User: The target is a T9SS type A sorting domain-containing protein from Flavobacteriaceae: MYPNPVSNQLIIEAKEEIQKITIYNLLGKDVLAKKQVNKTTTIQTSGLQKGVYIVKMTINGKESISKFIKK

The starting binder is an antibody Fv: VH: EVQLVESGGGLVQPGGSLRLSCAASGFNVEDDTVHWVRQAPGKGLEWVASIFALYEKTSYADSVKGRFTISADTSKNTAYLQMNSLRAEDTAVYYCARDDIYSGRSGRFVFVTDYWGQGTLVTVSS VL: DIQMTQSPSSLSASVGDRVTITCRASQSIGNNLAWYQQKPGKAPKLLIYSASSLQSGVPSRFSGSRSGTDFTLTISSLQPEDFATYYCQQNNFKRLRLTFGQGTKVEIK

Predicted starting complex, target first:
């Protein structure tokens, strides 16, 4: 995932197709959800408030979690 | 790789002061919650203080509130615990530790204290 | 404030025994509970997070479960390296604070 910190766009690259992406704020609110995306996707972040965000992804039935900073 | 290294412990008289340091590598100290947890000799773990520097948020255990101050210096990637008005009951090994975000079982995510430093000993004795 | 009541405070067991340690939360905390192992002179080591999720690199003989506000750590067949003190921990991110149980010392019989 890059860049981090992010300003306008977050690029997510995976080795395989991404079944699901969900982004949360620290209060646990869904701020974005996508299904059935390619290996690479671009997320528009210009509308997000400054802070820490959590990215949960499903690839090959496995969940992974990471975070990014919106500046 | 994530590492946390405490320093600044030592022998001090009651009423004295010490500043502990928690030097971090492998993550930015301002982006995660950092905790101080202490353990008196032969006793259990006791939470002392926490900081989430990005949100300018701190919290203290009642036993240290007003005497201890947690802070972070992002340019040095280091958290600090300033301990004033020390008492004999403050004698302990002091650990720093950080939270990370893990996938939750029934929830979306959880904060987990997954990395700990080696600890630094503070002895408060006459 | 949330209190974690851990029992027993100590126990003696033989290699191969099934060992059970419990923590009770004073109010609902969902699955927001972790278990740690600590050996003398060492920092605590994470075993279980989110009540029942096994941390990477932790042997499968360790397991965690929840029933309401009661949480259990189980060692299915105690090994010599499992003699240590165990702590439960609740992470209250909203209040930015941690709470530990008082610990359980597991000793060789």
């Amino acid at each position: 995932m890059y860049p981090n910190p992010v300003s306008n766009q977050l690029i997510i690259e995976a080795k395989e197709e991404i079944q699901k992406i969900t982004i949360y704020n620290l209060l646990g609110k869904d701020v974005l959800a996508k299904k059935q995306v390619n290996k690479t996707t671009t997320i528009q972040t210009s509308g997000l408030q400054k802070g820490v965000y959590i990215v949960k992804m499903t690839i090959n039935g496995k969940e992974s979690i990471s975070k990014f900073i919106k500046k | 790789e994530v590492q946390l290294v405490e320093s600044g412990g030592g022998l001090v008289q009651p009423g004295g002061s010490l500043r502990l340091s928690c030097a971090a590598s492998g993550f930015n100290v301002e982006d995660d919650t950092v905790h101080w947890v202490r353990q008196a000799p032969g006793k259990g773990l006791e939470w002392v203080a926490s900081i989430f520097a990005l949100y300018e948020k701190t919290s203290y255990a009642d036993s240290v509130k007003g005497r201890f101050t947690i802070s972070a210096d992002t340019s040095k990637n280091t958290a600090y615990l300033q301990m004033n008005s020390l008492r004999a009951e403050d004698t302990a090994v002091y650990y720093c530790a950080r939270d990370d975000i893990y996938s939750g079982r029934s929830g979306r995510f959880v904060f987990v204290t997954d990395y700990w430093g080696q600890g630094t000993l503070v002895t408060v004795s006459s | 404030d949330i209190q974690m009541t851990q029992s027993p405070s100590s126990l003696s067991a033989s290699v191969g025994d099934r060992v059970t340690i419990t923590c009770r939360a004073s109010q609902s905390i969902g699955n927001n509970l972790a278990w740690y192992q600590q050996k003398p002179g060492k920092a605590p080591k994470l075993l279980i997070y989110s009540a029942s999720s096994l941390q990477s690199g932790v042997p499968s003989r360790f397991s965690g479960s929840r029933s309401g506000t009661d949480f259990t750590l189980t060692i299915s067949s105690l090994q010599p390296e499992d003699f240590a003190t165990y702590y439960c921990q609740q992470n209250n991110f909203k209040r930015l604070r941690l709470t530990f149980g008082q610990g359980t010392k597991v000793e060789i019989k």

Where do they meet?

Advisor: With each chain numbered sequentially, the site is a hydrophobic patch of target L26, V52, I54, I65 and I69, bordered by lysines. Heavy F52, Y55, F109 and F111 and light F93 gather around target L26, on a loop, while heavy I101 lies against the strands. All structures and binding effects here are computed, reflecting a structure prediction model's assessment of the interface rather than measurements.

User: What do heavy D31Y, Y55L and R108P do?

Advisor: Predicted affinity is lower than for the start, which remains the current lead. The mutant cannot be placed reliably, so any reason is an inference. Leucine lacks the hydroxyl that heavy Y55 offers the target V52 backbone, and proline cannot donate hydrogen bonds as heavy R108 can.

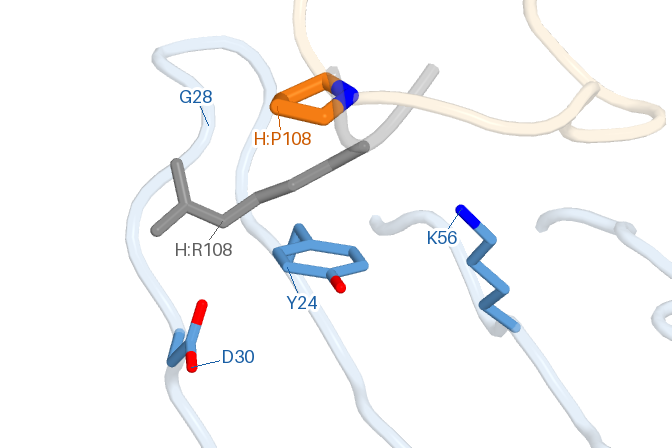
Heavy R108P is overlaid on the earlier pose near target Y24, G28, D30 and K56, with the old side chain gray, the new orange and the target blue. Only one of the repeated predictions is pictured each time, with dashes for its possible hydrogen bonds; the text follows the consensus of the predictions, so the two can differ.

User: And heavy D32E, F52D, Y55V and R108L?

Advisor: This set is predicted to be very damaging. No dependable pose emerges, but two rings that cover target L26 are gone, one replaced by a charge poorly suited to a hydrophobic surface.

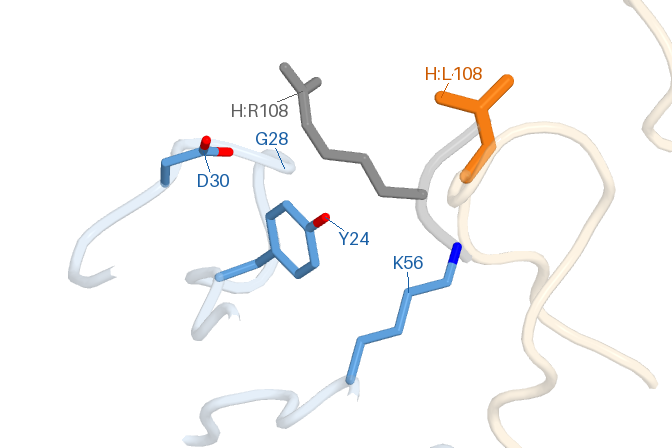
Heavy R108L is superimposed on the earlier pose beside target Y24, G28, D30 and K56.

User: What about heavy Y102P and R108W with light F93M?

Advisor: The mutant has lower predicted affinity. Heavy W108 only grazes target I65, where arginine hydrogen-bonds to target G28 and K56, and heavy P102 loses a faint contact. Light M93 and heavy F109 both let go of target L26, which may outweigh new salt bridges from heavy E30 and D31 to target K71.

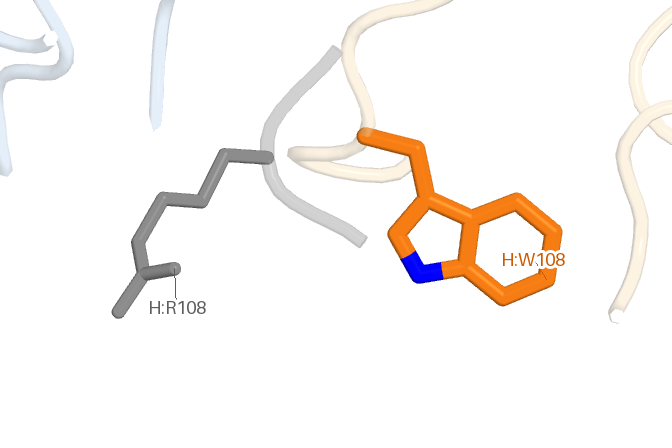
Heavy R108W is shown with the old binder laid onto the new pose, with no target residue near enough to draw.

User: How do heavy D31G, F52W and F111G fare?

Advisor: Predicted affinity is far lower. The binding geometry is uncertain, though glycine at heavy 111 removes a ring from target L26 and could leave a gap. The three effects cannot be separated.

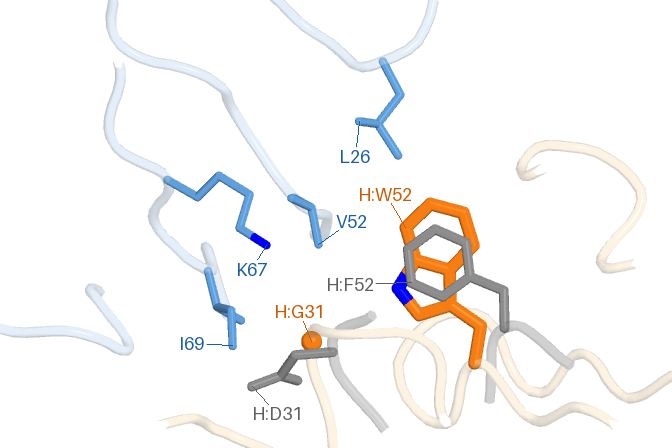
Heavy F52W and D31G appear with target L26, V52, K67 and I69.

User: Suppose heavy D31G comes with Y55L and R108Y?

Advisor: That is predicted to be damaging. There is no trustworthy pose to inspect. Heavy Y55 again gives up the ring and hydroxyl that meet target L26 and V52, a plausible but unisolated cause.

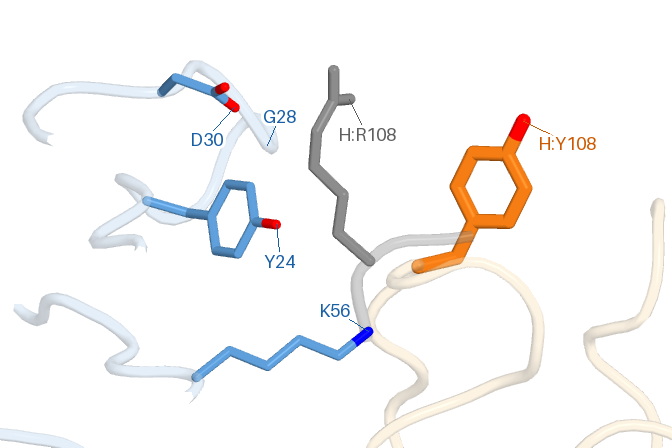
Heavy R108Y is laid onto the earlier pose near target Y24, G28, D30 and K56.

User: What happens with heavy S103R, G107K and F109H?

Advisor: Together they are predicted to be highly damaging. The mutant's placement is unresolved. Two added positive charges near target K56 may be repelled, and histidine is a more polar stand-in for heavy F109, which spans target Y24, L26, G28 and I54.

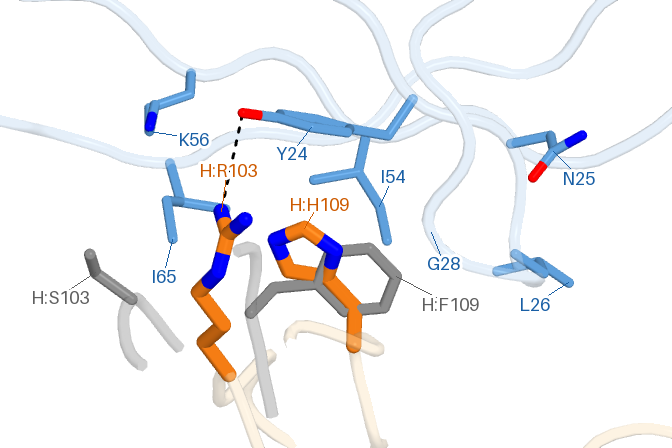
Heavy F109H and S103R are drawn with target residues including Y24, L26, I54 and K56.

User: And heavy D31S, F52H and Y102H?

Advisor: These are predicted to be tolerated, with no real gain, so the current lead stays. Heavy S31 still rests on target I69 but lacks the backbone hydrogen bond to K67. Heavy H52 only brushes target L26 and V52, and heavy 102 remains marginal. The starting residues here seem replaceable.

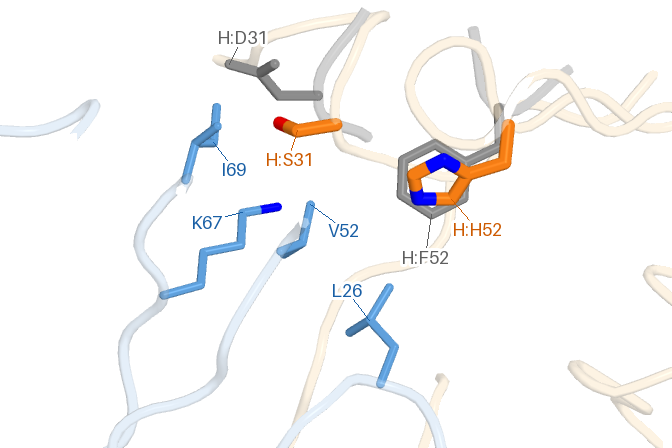
Heavy D31S and F52H are shown beside target L26, V52, K67 and I69.

User: What of heavy D31Y, S103F, G104D and R108G?

Advisor: Predicted affinity is about unchanged, and the set is not kept. Heavy F103 trades serine's hydrogen bonds to target K56 and E63 for packing against those residues and I65. Heavy Y31 lies on target I69, while heavy D104 and G108 make no lasting contact. The added packing may offset the lost hydrogen bonds.

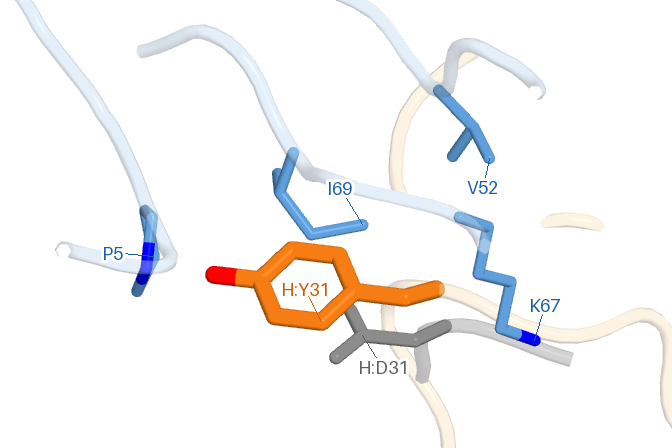
Heavy D31Y appears with target P5, V52, K67 and I69.

User: How about heavy D32Y, F52W and S103F?

Advisor: Predicted affinity is higher, and this mutant becomes the current lead. The pose shifts, with heavy W52 covering target V52 as well as L26, and heavy F103 settling on target I54, I65 and S66. Heavy 32 loses its salt bridge to target K67, and heavy R108 both its hydrogen bonds. Broader hydrophobic coverage probably compensates, though no single substitution can claim the gain.

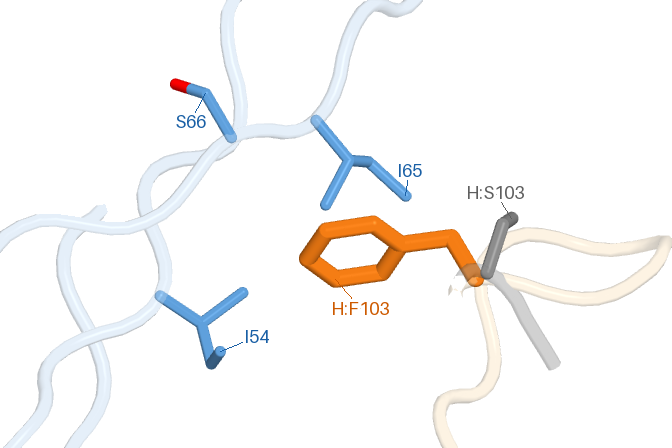
Heavy S103F is shown by target I54, I65 and S66, with the old binder overlaid on the new pose.

User: From there, what do heavy D31Y, R105S and R108G do?

Advisor: They are predicted to be advantageous and are carried forward. Heavy Y31 reaches target P5, I69 and K71, where aspartate meets only I69, and heavy Y32 gains a hydrogen bond to target K67. Neither arginine has a stable contact to lose, and removing their charges may suit this lysine-rich site.

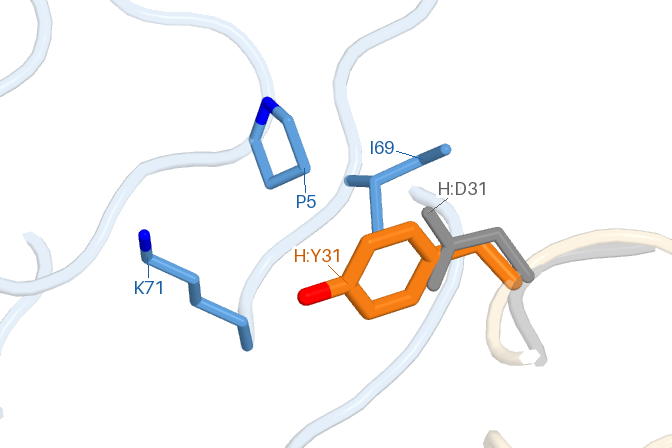
Heavy D31Y is drawn against target P5, I69 and K71.

User: And heavy W52I, L54Y and F103I?

Advisor: Predicted affinity falls far below that of the current lead. No reliable pose is available. The isoleucines may cover target L26 and the strands less well than the rings they replace, and tyrosine may crowd the spot where heavy L54 meets target G51 and I69.

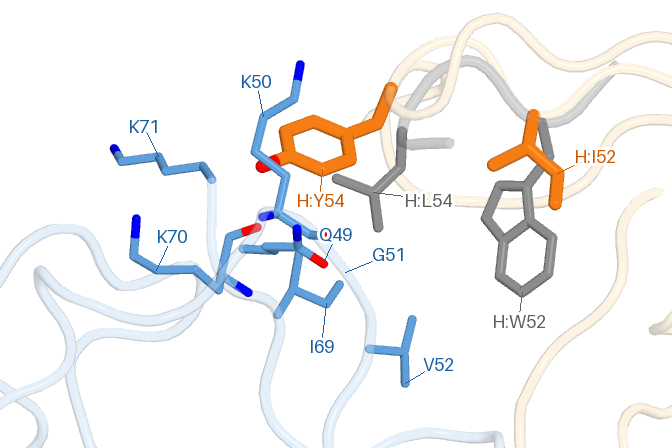
Heavy L54Y and W52I are overlaid on the earlier pose near target K50, G51, V52 and I69.

User: What comes of heavy Y31Q, L54W and F103M?

Advisor: The combination is predicted to be severely damaging. Its contacts cannot be read with confidence, but it likewise enlarges heavy 54 and removes two rings that lie on the target, so crowding and lost packing are both candidates.

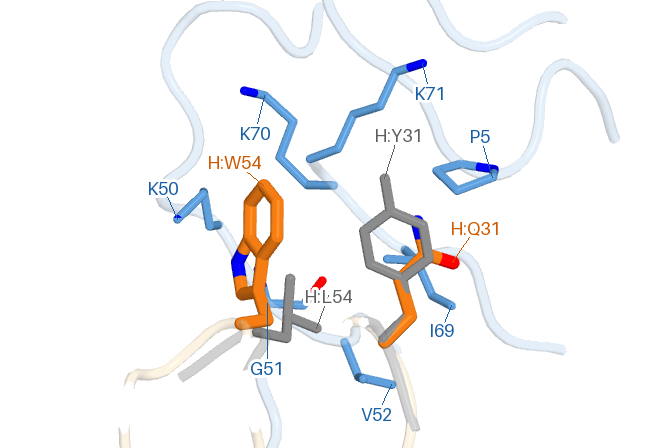
Heavy L54W and Y31Q are placed on the earlier pose beside target P5, G51, I69 and K71.

User: How do heavy L54F, Y55F and G107T compare?

Advisor: Their predicted affinity is much lower. Heavy F54 meets target K50 in place of G51, heavy F55 loses the hydrogen bond to the target V52 backbone, and heavy T107 holds no contact. Both heavy 55 and W52 come off target L26. The tyrosine hydroxyl may anchor this binder loop, though the larger neighbor could also displace it.

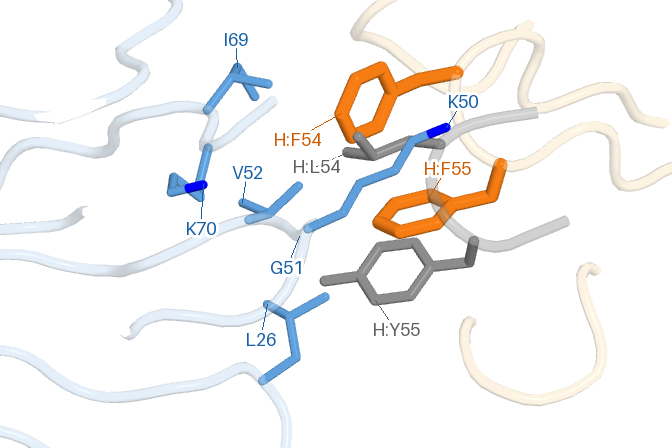
Heavy L54F and Y55F appear with target residues including L26, K50, G51 and V52.

User: What about heavy T33V, A53I, E56D and G104D?

Advisor: This mutant is predicted to be advantageous and takes over as the current lead. None of the new residues touches the target consistently. Heavy G107 gains a backbone hydrogen bond to target K56, but heavy 56 loses its salt bridge to target K50, and heavy Y32 its hydrogen bond to target K67. The contacts do not readily explain the gain.

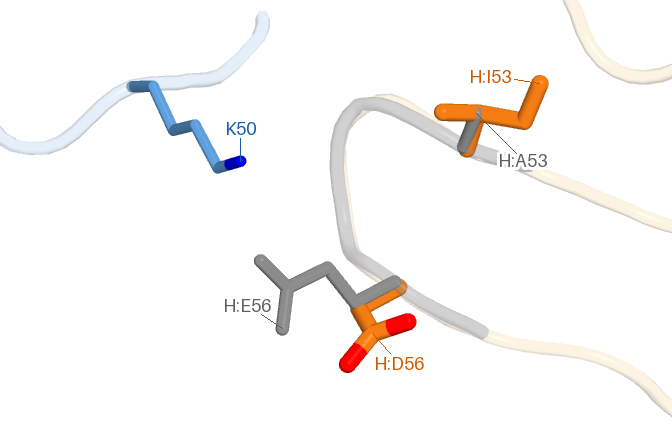
Heavy E56D and A53I are shown with target K50.

User: And heavy Y31D, Y32D, W52F and D100H?

Advisor: Predicted affinity is sharply lower. The pose is too uncertain to interpret. Three substitutions restore starting residues, giving up the ring on target P5, I69 and K71, and the fourth removes the acid with which heavy D100 pairs with target K67. Either loss could matter.

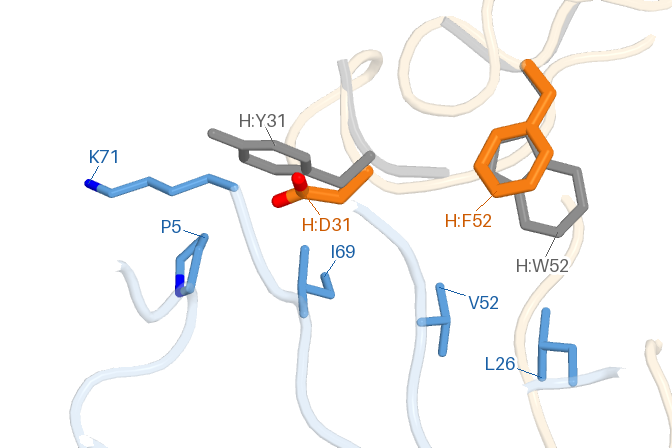
Heavy Y31D and W52F are superimposed on the earlier pose near target P5, L26, V52, I69 and K71.

User: What do heavy Y32N, F103Y, G107S and F111E do?

Advisor: They are predicted to be strongly damaging. Heavy E111 loses contact with target L26, a poor partner for a charge, and heavy Y103 keeps only target I65. Heavy S107 lacks the hydrogen bond to target K56, heavy N32 disengages, and heavy I101 leaves target I54 and K67. Packing appears to loosen on both loop and strands.

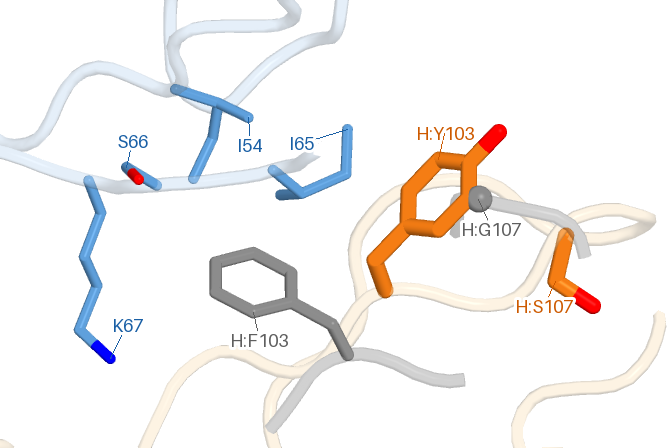
Heavy F103Y and G107S are drawn with target I54, I65, S66 and K67.

User: Which design is best overall?

Advisor: The current lead, whose predicted affinity is far higher than the start's and whose interface is modelled confidently. It carries heavy D31Y, D32Y, T33V, F52W, A53I, E56D, S103F, G104D, R105S and R108G.

Its sequence is: VH: EVQLVESGGGLVQPGGSLRLSCAASGFNVEYYVVHWVRQAPGKGLEWVASIWILYDKTSYADSVKGRFTISADTSKNTAYLQMNSLRAEDTAVYYCARDDIYFDSSGGFVFVTDYWGQGTLVTVSS VL: DIQMTQSPSSLSASVGDRVTITCRASQSIGNNLAWYQQKPGKAPKLLIYSASSLQSGVPSRFSGSRSGTDFTLTISSLQPEDFATYYCQQNNFKRLRLTFGQGTKVEIK

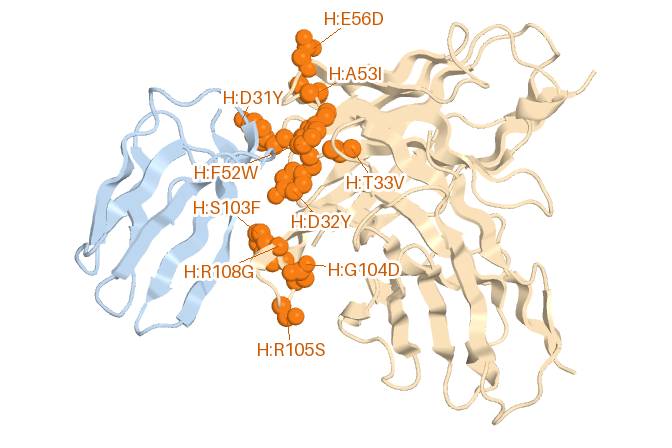
The whole final complex shows the target in pale blue and the binder in pale orange, with side chains changed from the start as orange spheres.

User: So what does this target want from a binder?

Advisor: The predictions favor broad hydrophobic coverage, although every substitution comes in a group and individual roles are inferred. Target L26 suits a cluster of rings: heavy W52, Y55, F109 and F111 and light F93. The strands around target I54 suit nonpolar heavy I101 and F103, and target I69 suits an aromatic at heavy 31 alongside leucine at heavy 54.

Three polar links complete the modelled interface: the heavy Y55 hydroxyl to the target V52 backbone, heavy D100 to target K67, and the heavy G107 backbone to target K56. The arginines at heavy 105 and 108 appear dispensable.

The predictions disfavor combinations that put an aromatic at heavy 54, replace heavy Y55, D100 or G107, add positive charge near target K56, or take heavy F109, heavy F111 or light F93 away from target L26.